Student: The target is heme oxygenase 1 from Synechocystis sp.

Target sequence: MSVNLASQLREGTKKSHSMAENVGFVKCFLKGVVEKNSYRKLVGNLYFVYSAMEEEMAKFKDHPILSHIYFPELNRKQSLEQDLQFYYGSNWRQEVKISAAGQAYVDRVRQVAATAPELLVAHSYTRYLGDLSGGQILKKIAQNAMNLHDGGTAFYEFADIDDEKAFKNTYRQAMNDLPIDQATAERIVDEANDAFAMNMKMFNELEGNLIKAIGIMVFNSLTRRRSQGSTEVGLATSEG

Starting minibinder: MKKTAEEKLIELFSKFLKKYYPDVVDNIEEVKGVLEYLLGMFGPDPDEDDYEELIEILEEILNE

The predicted pose of the binder on its target:
């Protein structure tokens, strides 16, 4: 039975989409003022969140509902480990620390898995649908903004997906084909709104670092130096 | 006949890329892909309200 869950998620999470209240990170990322220290903290939180979600989804790979949207091609854990090794070095497991907002998100994913695993659809939707949207182009933006030559952007790559736009449509169809009733669809929408709120809290924790990063960008513009914070490309022609 | 929010966003983002990242993206389909990613990074598929918010961000950046 189809309940058109993709449409219900889109409509039911509209209010959680407000970028105006959480625009600091997006502005800094677009302006190329996200320093590596701030970015690696975000990557650390994402590592814990994706690790928890992907571990729980794998436990439920044969679940009557979750099996329909279980796509290990989406897994981000290994890419995030590569990025953490890039930013923190070989001791990254000892150095990476989850924030309070990151821990709350992980705790919710674990609680959902233990009590109502069908609601993991909401957490999968909240993260992966966006991840499938144009990540290769933003990889290049991040590389230029943070002066990255080799590594640090594995999160933006889907090694096992040839066409990310086509896979996004496959994912939406899988959501619409879930064997759920309307009551369950409404619970998934409610959980997705909570997931967006938890994501917003993780970004809001970076606000102090983002204010500092904006100051660096202003300084670089005034002195015509774009590399004071490590965001400048050293040899632009080597990218060819 | 006014441009849609999506059309205005595409134009603004193209100006942004030409100004700040001229070596990264050079065609309209790549511009659309990046916009979908930015909007999807923080939420589900975009609607007109999402487009208008990103337009405000880009206008602020471009008018600095």
């Amino acid at each position: 039975m189809s309940v058109n869950l993709a449409s219900q998620l889109r409509e039911g999470t509209k209010k959680s989409h407000s970028m105006a209240e959480n625009v600091g990170f997006v502005k800094c990322f677009l302006k190329g003022v996200v320093e590596k220290n701030s970015y690696r903290k975000l990557v650390g939180n994402l590592y814990f969140v994706y690790s928890a979600m992907e571990e729980e989804m794998a436990k439920f790979k044969d679940h009557p509902i979750l099996s329909h949207i279980y796509f290990p091609e989406l897994n981000r854990k290994q890419s995030l480990e590569q990025d953490l090794q890039f930013y923190y070095g070989s001791n990254w497991r000892q150095e990476v620390k989850i924030s309070a907002a990151g821990q709350a998100y992980v705790d919710r994913v674990r609680q959902v898995a233990a009590t109502a695993p069908e609601l993991l659809v909401a957490h999968s939707y909240t993260r992966y649908l966006g991840d499938l949207s144009g990540g290769q182009i933003l990889k290049k933006i991040a590389q230029n903004a943070m002066n990255l030559h080799d590594g640090g952007t594995a999160f933006y790559e889907f090694a096992d997906i040839d066409d990310e736009k086509a896979f996004k449509n496959t994912y939406r169809q899988a959501m619409n084909d879930l064997p759920i009733d309307q009551a369950t669809a409404e619970r998934i929408v409610d959980e997705a709104n909570d997931a967006f709120a938890m994501n917003m809290k993780m970004f809001n924790e970076l606000e102090g670092n983002l204010i500092k990063a904006i100051g660096i960008m202003v300084f670089n513009s005034l002195t015509r130096r774009r590399s004071q914070g490590s965001t400048e490309v050293g040899l632009a022609t080597s990218e060819g | 006949m006014k441009k849609t929010a999506e059309e205005k966003l595409i134009e603004l983002f193209s100006k942004f890329l030409k100004k700040y990242y001229p070596d990264v993206v050079d065609n309209i389909e790549e511009v659309k892909g990046v916009l979908e990613y930015l909007l999807g990074m923080f939420g589900p598929d975009p609607d007109e309200d999402d487009y208008e918010e990103l337009i405000e961000i880009l206008e602020e950046i471009l008018n600095e």

Every structure and effect here comes from a model's assessment of the interface, not from measurement.

The first step edits the binder with F16V/Y21H/P44A, in helix 1 and the loops. Is this variant predicted to lose affinity?

Tutor: The starting design has no reliable placement on the target, so the old contacts are unknown. Yes, predicted affinity is lost. The variant is also unplaced, leaving the cause open.

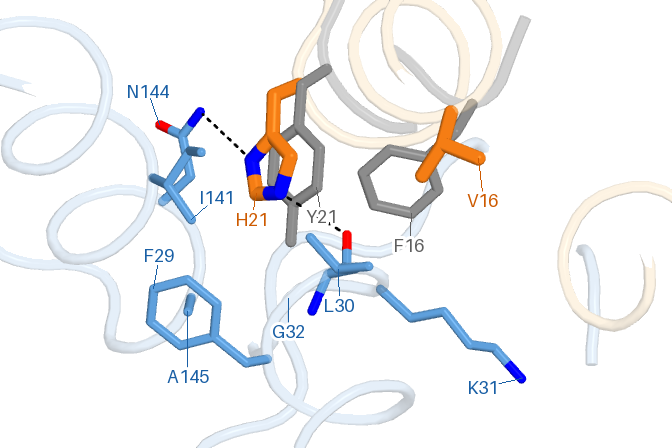
Y21H and F16V near target L30, I141 and N144, with old side chains gray, new ones orange and target residues blue. Only one of the repeated predictions is pictured each time, with dashes for its possible hydrogen bonds; a bond that most other predictions lack is treated as absent in the text.

Student: Rank E36D, in helix 2, against the start: which is predicted to bind more strongly?

Tutor: The start. Aspartate keeps the charge with less reach, but no dependable structure shows whether that matters.

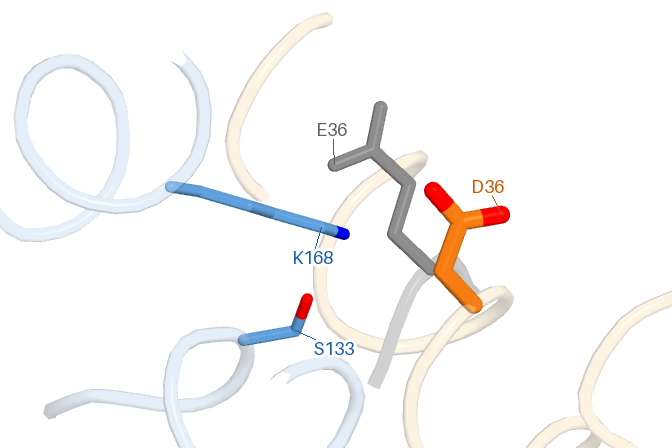
E36D with target S133 and K168.

Student: Is the predicted effect of F16V alone enhancing, neutral or detrimental?

Tutor: Detrimental. Helix 1 gives up an aromatic ring, though its partners, if any, are unknown.

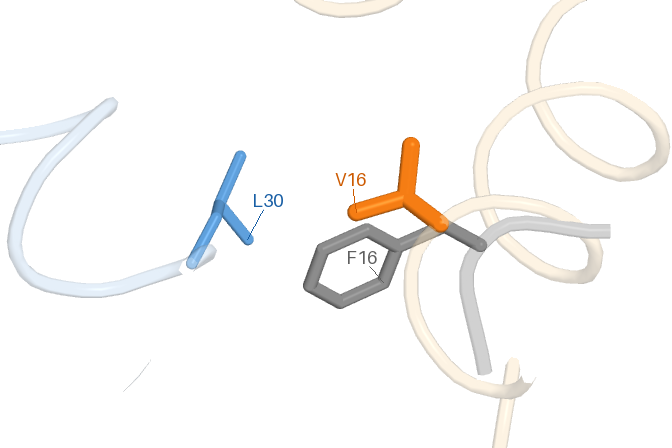
F16V with target L30.

Student: Does E30Y/E64W, in helix 2 and at the binder's tail, lose predicted affinity?

Tutor: Yes. Trading these acids for aromatics leaves the placement uncertain, and neither edit can be blamed separately.

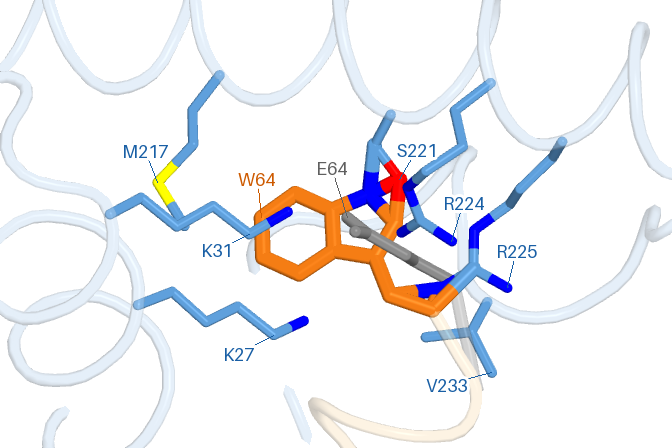
E64W with target K27 and K31.

Student: Which is expected to bind more strongly, Y37Q in helix 2 or the start?

Tutor: Neither; they look equivalent. A polar amide in place of the ring does not settle the binder, and the start stays.

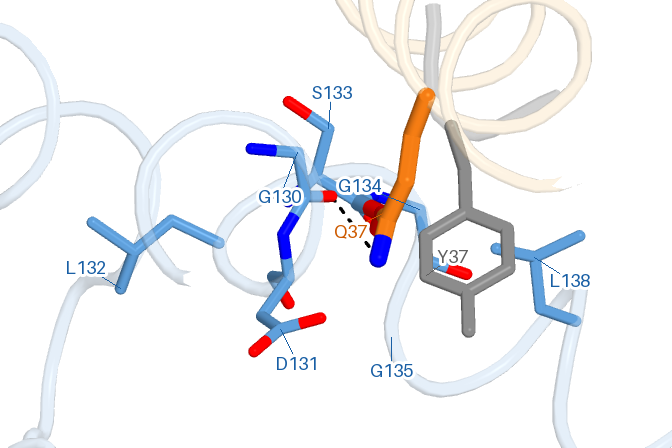
Y37Q with target G130, D131 and L138.

Student: How would you classify the predicted effect of Y37R/D47N, which adds a positive charge and removes a loop acid?

Tutor: Neutral. There are still no trustworthy contacts, and the start remains the best design so far.

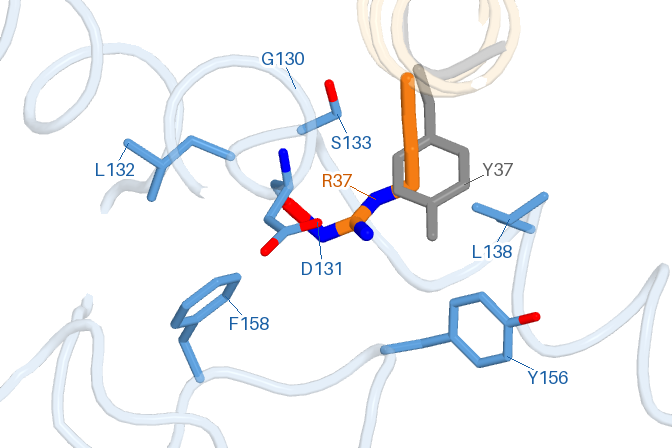
Y37R with target D131, L138 and Y156.

Student: Does Y21H/V34A/D45P, in two loops and helix 2, lose predicted affinity?

Tutor: No, it gains, and becomes the best design so far. The binder now has a credible position. Its H21 rests against target I141 and hydrogen-bonds to N144, its A34 meets target I137 and L138, and its P45 lies against target F196. Small alanine may let the helix approach, and proline plausibly suits an aromatic neighbor better than aspartate does, but no edit is isolated.

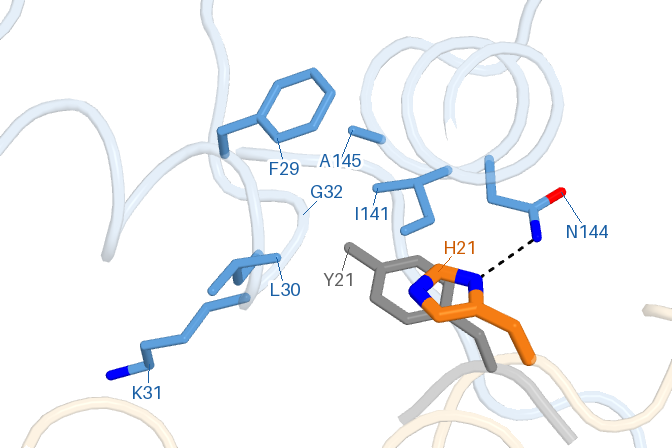
Y21H with target L30, I141 and N144.

Student: How does E36D/M41Q rank against that design?

Tutor: In binder helix 2, E36 forms a salt bridge with target K168, while M41 grazes target F25 and F203. The designs look equivalent in predicted affinity, so neither edit is kept. D36 has no stable partner, and Q41 only brushes the target around R127 and D131. Gains elsewhere, including binder L17 against target I141, may offset the lost bridge.

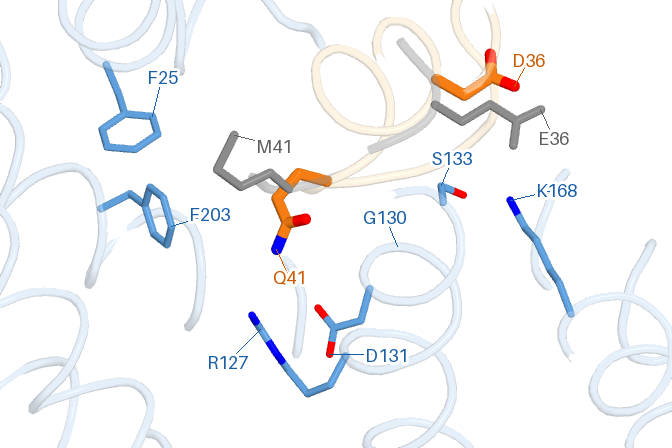
M41Q and E36D with target R127, D131 and K168.

Student: Is Y37M predicted to be enhancing, neutral or detrimental?

Tutor: Binder Y37 lies across target G130, D131, S133, G134, L138 and Y156. The prediction is enhancing, and the edit is kept. M37 touches target G135, L138 and Y156. A flexible nonpolar chain may fit this glycine-rich stretch better than a rigid ring. Glutamine and arginine brought no gain here, though in a binder not yet placed.

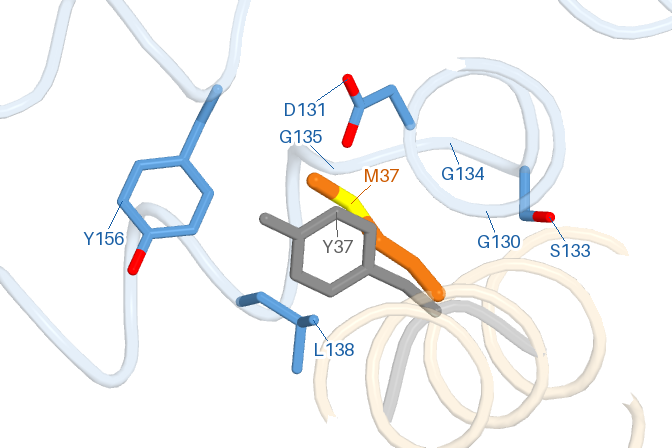
Y37M with target G135, L138 and Y156.

Student: Does M37T/M41N/E64W lose affinity in the model?

Tutor: Binder M37 has the contacts just described, M41 touches target F203 and makes a backbone hydrogen bond to N199, and E64 pairs with target K31. Yes, modelled affinity is lost, and the edits are dropped. The placement becomes unreliable again. Shorter polar residues in helix 2, the missing acid at the tail, or both could be responsible.

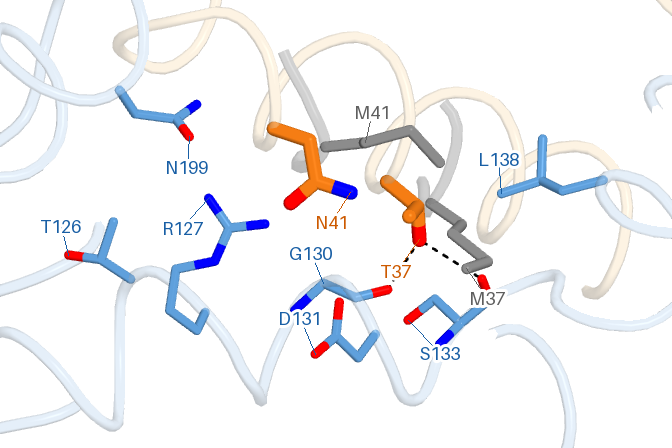
M37T and M41N with target D131, L138 and N199.

Student: Which should bind more strongly, L38F or the best design so far?

Tutor: L38, in binder helix 2, nestles among target F29, L30 and L138. The leucine version is predicted to be stronger and stays. F38 keeps those partners and adds target V26, but binder A34 loses target L138 and binder I57 loses target V23. The larger ring probably nudges its neighbors away.

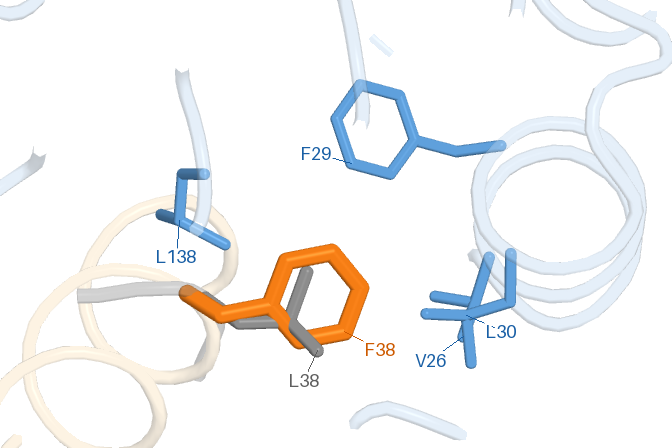
L38F with target V26, F29, L30 and L138.

Student: How would you classify D50S, in helix 3?

Tutor: Binder D50 only skims target H17 and M19. The predicted effect is slightly enhancing, so it carries forward. S50 still hardly reaches M19, which explains little. The benefit may be indirect, as binder H21 gains a hydrogen bond to the backbone of target L30.

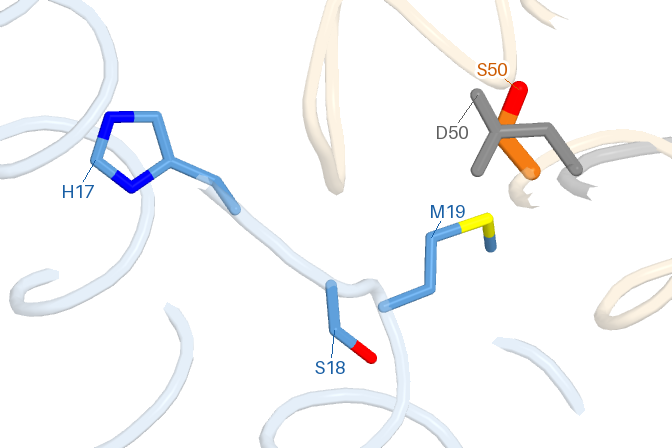
D50S with target H17, S18 and M19.

Student: Does E60Q/I61W, further along helix 3, lose predicted affinity?

Tutor: Binder E60 forms a salt bridge with target K27, and I61 contacts target K27, L30 and K31. No, predicted affinity is preserved, though the edits are not kept. The binder shifts: Q60 has no lasting contact, while W61 meets target M19 and K27 and makes a backbone hydrogen bond to K31. Hydrogen bonds to target N144 disappear, so gains and losses may cancel.

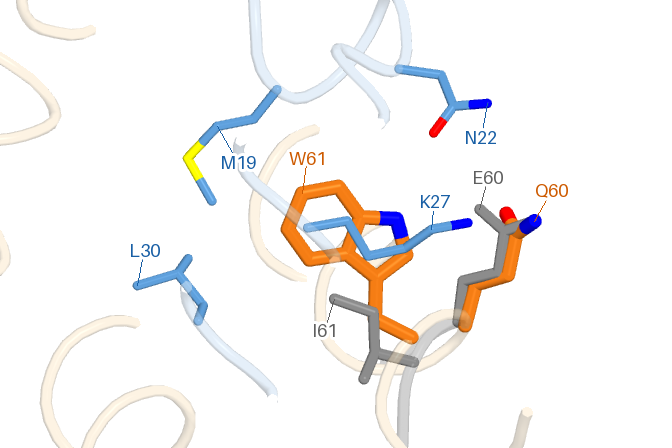
I61W and E60Q near target M19 and K27, with the old binder laid onto the new pose.

Student: Rank G40T/M41Q against the best design so far.

Tutor: Binder G40 just grazes target N199, while M41 touches target Y156 and makes a backbone hydrogen bond to N199. The variant appears stronger in the prediction and is adopted. T40 sits against target G130, and Q41 keeps the backbone bond while adding hydrogen bonds to target R127 and D131. Threonine may fill space that glycine leaves empty. M41Q gave no gain alongside E36D, so its own contribution is uncertain.

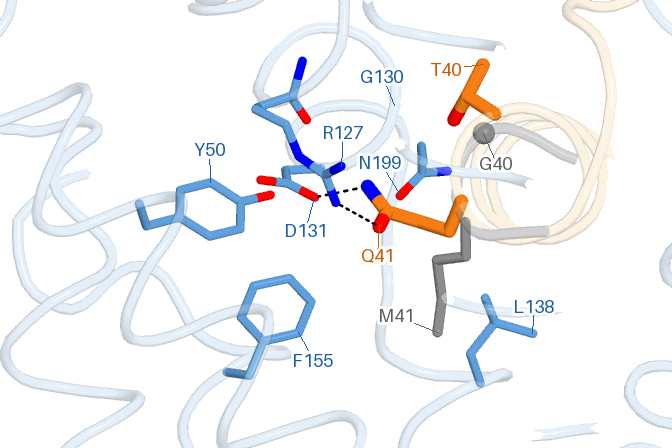
G40T and M41Q with target R127, G130, D131 and N199.

Student: Is K2E/V24I, both in loops, enhancing, neutral or detrimental?

Tutor: Binder K2 has no regular partner, and V24 touches target I137 and K140. The computed effect is enhancing, and both edits stay. I24 now meets target K140 and I141, while E2 remains free. The longer hydrophobic chain may fit this helix better, but the charge reversal could also contribute.

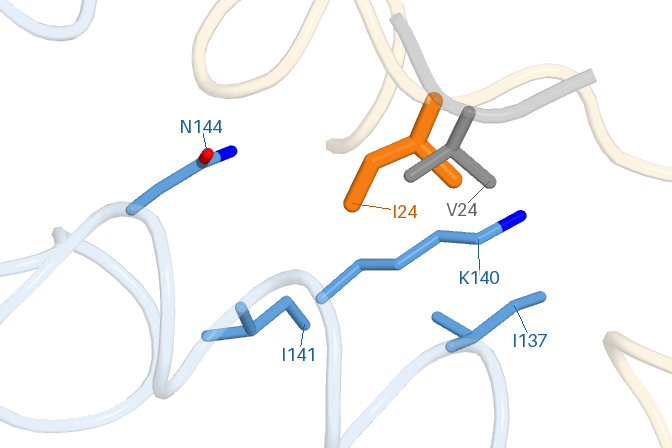
V24I with target I137, K140 and I141.

Student: Is E36D/P44A expected to lose affinity?

Tutor: Binder E36 touches target S133 and pairs with K168, and loop residue P44 rests on target S18 and M19. No, expected affinity is preserved, and the best design so far is unchanged. D36 keeps the salt bridge and A44 keeps target M19, so the shorter residues may retain what matters most.

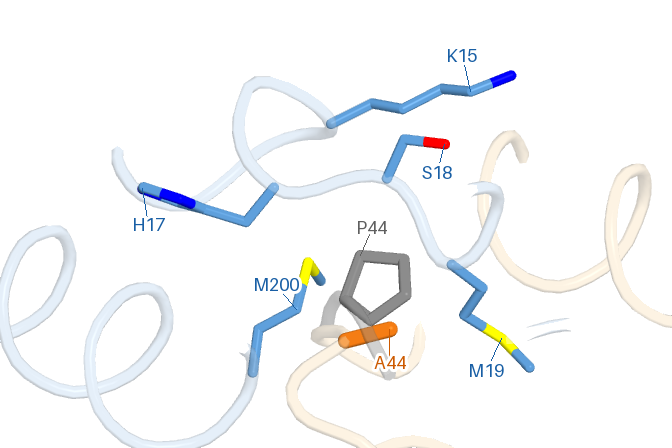
P44A with target S18 and M19.

Student: Which is predicted to bind more strongly, F16V/P44A/D47N or the best design so far?

Tutor: Binder F16 leans on target L30, P44 on target S18 and M19, and D47 on target K14. The variant is predicted to be stronger and is kept. V16 scarcely reaches L30, A44 holds M19, and N47 hydrogen-bonds to the backbone of target T13. Binder Y20 gains target K31 and binder T40 gains target F196, while Q41 loses its bonds to target R127 and D131. Each edit appeared earlier without a gain, so the benefit seems to depend on context.

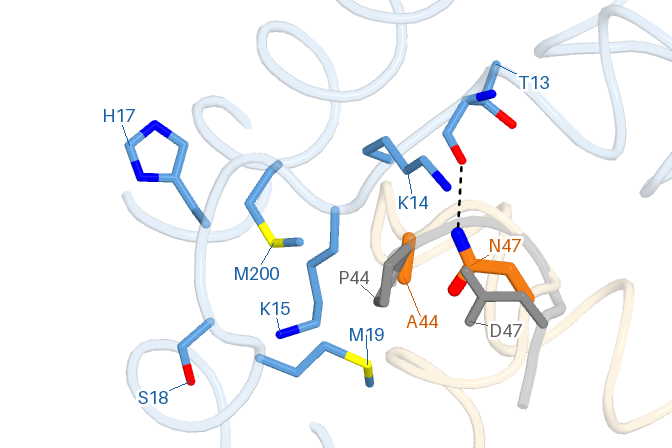
P44A and D47N with target T13, K14 and M19.

Student: How would you classify F13S/E53K, in helices 1 and 3?

Tutor: Binder F13 touches target I137. Binder E53 forms a salt bridge with target K15 and hydrogen-bonds to S18 and the backbone of M19 and A20. The predicted effect is detrimental, so both are dropped. S13 loses contact, and K53 merely rests against target M19 and A20. Lysine cannot accept hydrogen bonds and may repel K15, though losing the ring could also matter.

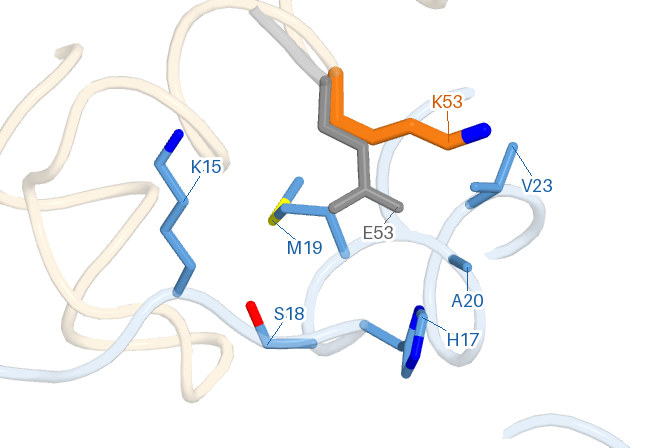
E53K with target K15, S18, M19 and A20.

Student: Which design is best overall?

Tutor: The one carrying K2E/F16V/Y21H/V24I/V34A/Y37M/G40T/M41Q/P44A/D45P/D47N/D50S, which is predicted to bind far better than the start.

Final sequence: MEKTAEEKLIELFSKVLKKYHPDIVDNIEEVKGALEMLLTQFGAPPNEDSYEELIEILEEILNE

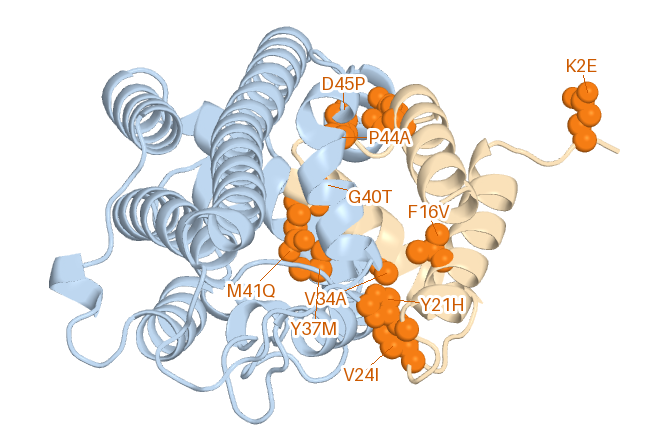
The final complex, with the target pale blue, the binder pale orange and side chains that differ from the start as orange spheres.

Student: What does this target want from a binder?

Tutor: The predictions favor a closely fitting helix 2: small A34 against target I137 and L138, flexible nonpolar M37 against target L138 and Y156, and aliphatic L38 against target F29 and L30. Single edits support the choices at 37 and 38. Binder T40 and Q41 make backbone hydrogen bonds to target N199, and aromatic F42 meets target F25, V26 and F203.

Around that core, they favor hydrophobic binder residues at 13, 17 and 24 for target I137 and I141, hydrogen-bonding H21 and D23 for target N144, and P45 by target F196. Binder acids face target lysines: E36 with K168, E53 with K15, E60 with K27, and E64 with K27 and K31.

The predictions discourage a bulky ring at binder position 38. Less certainly, because the edits came in groups, they also discourage short polar residues at 37 and 41, tryptophan at 64, and serine at 13 with lysine at 53.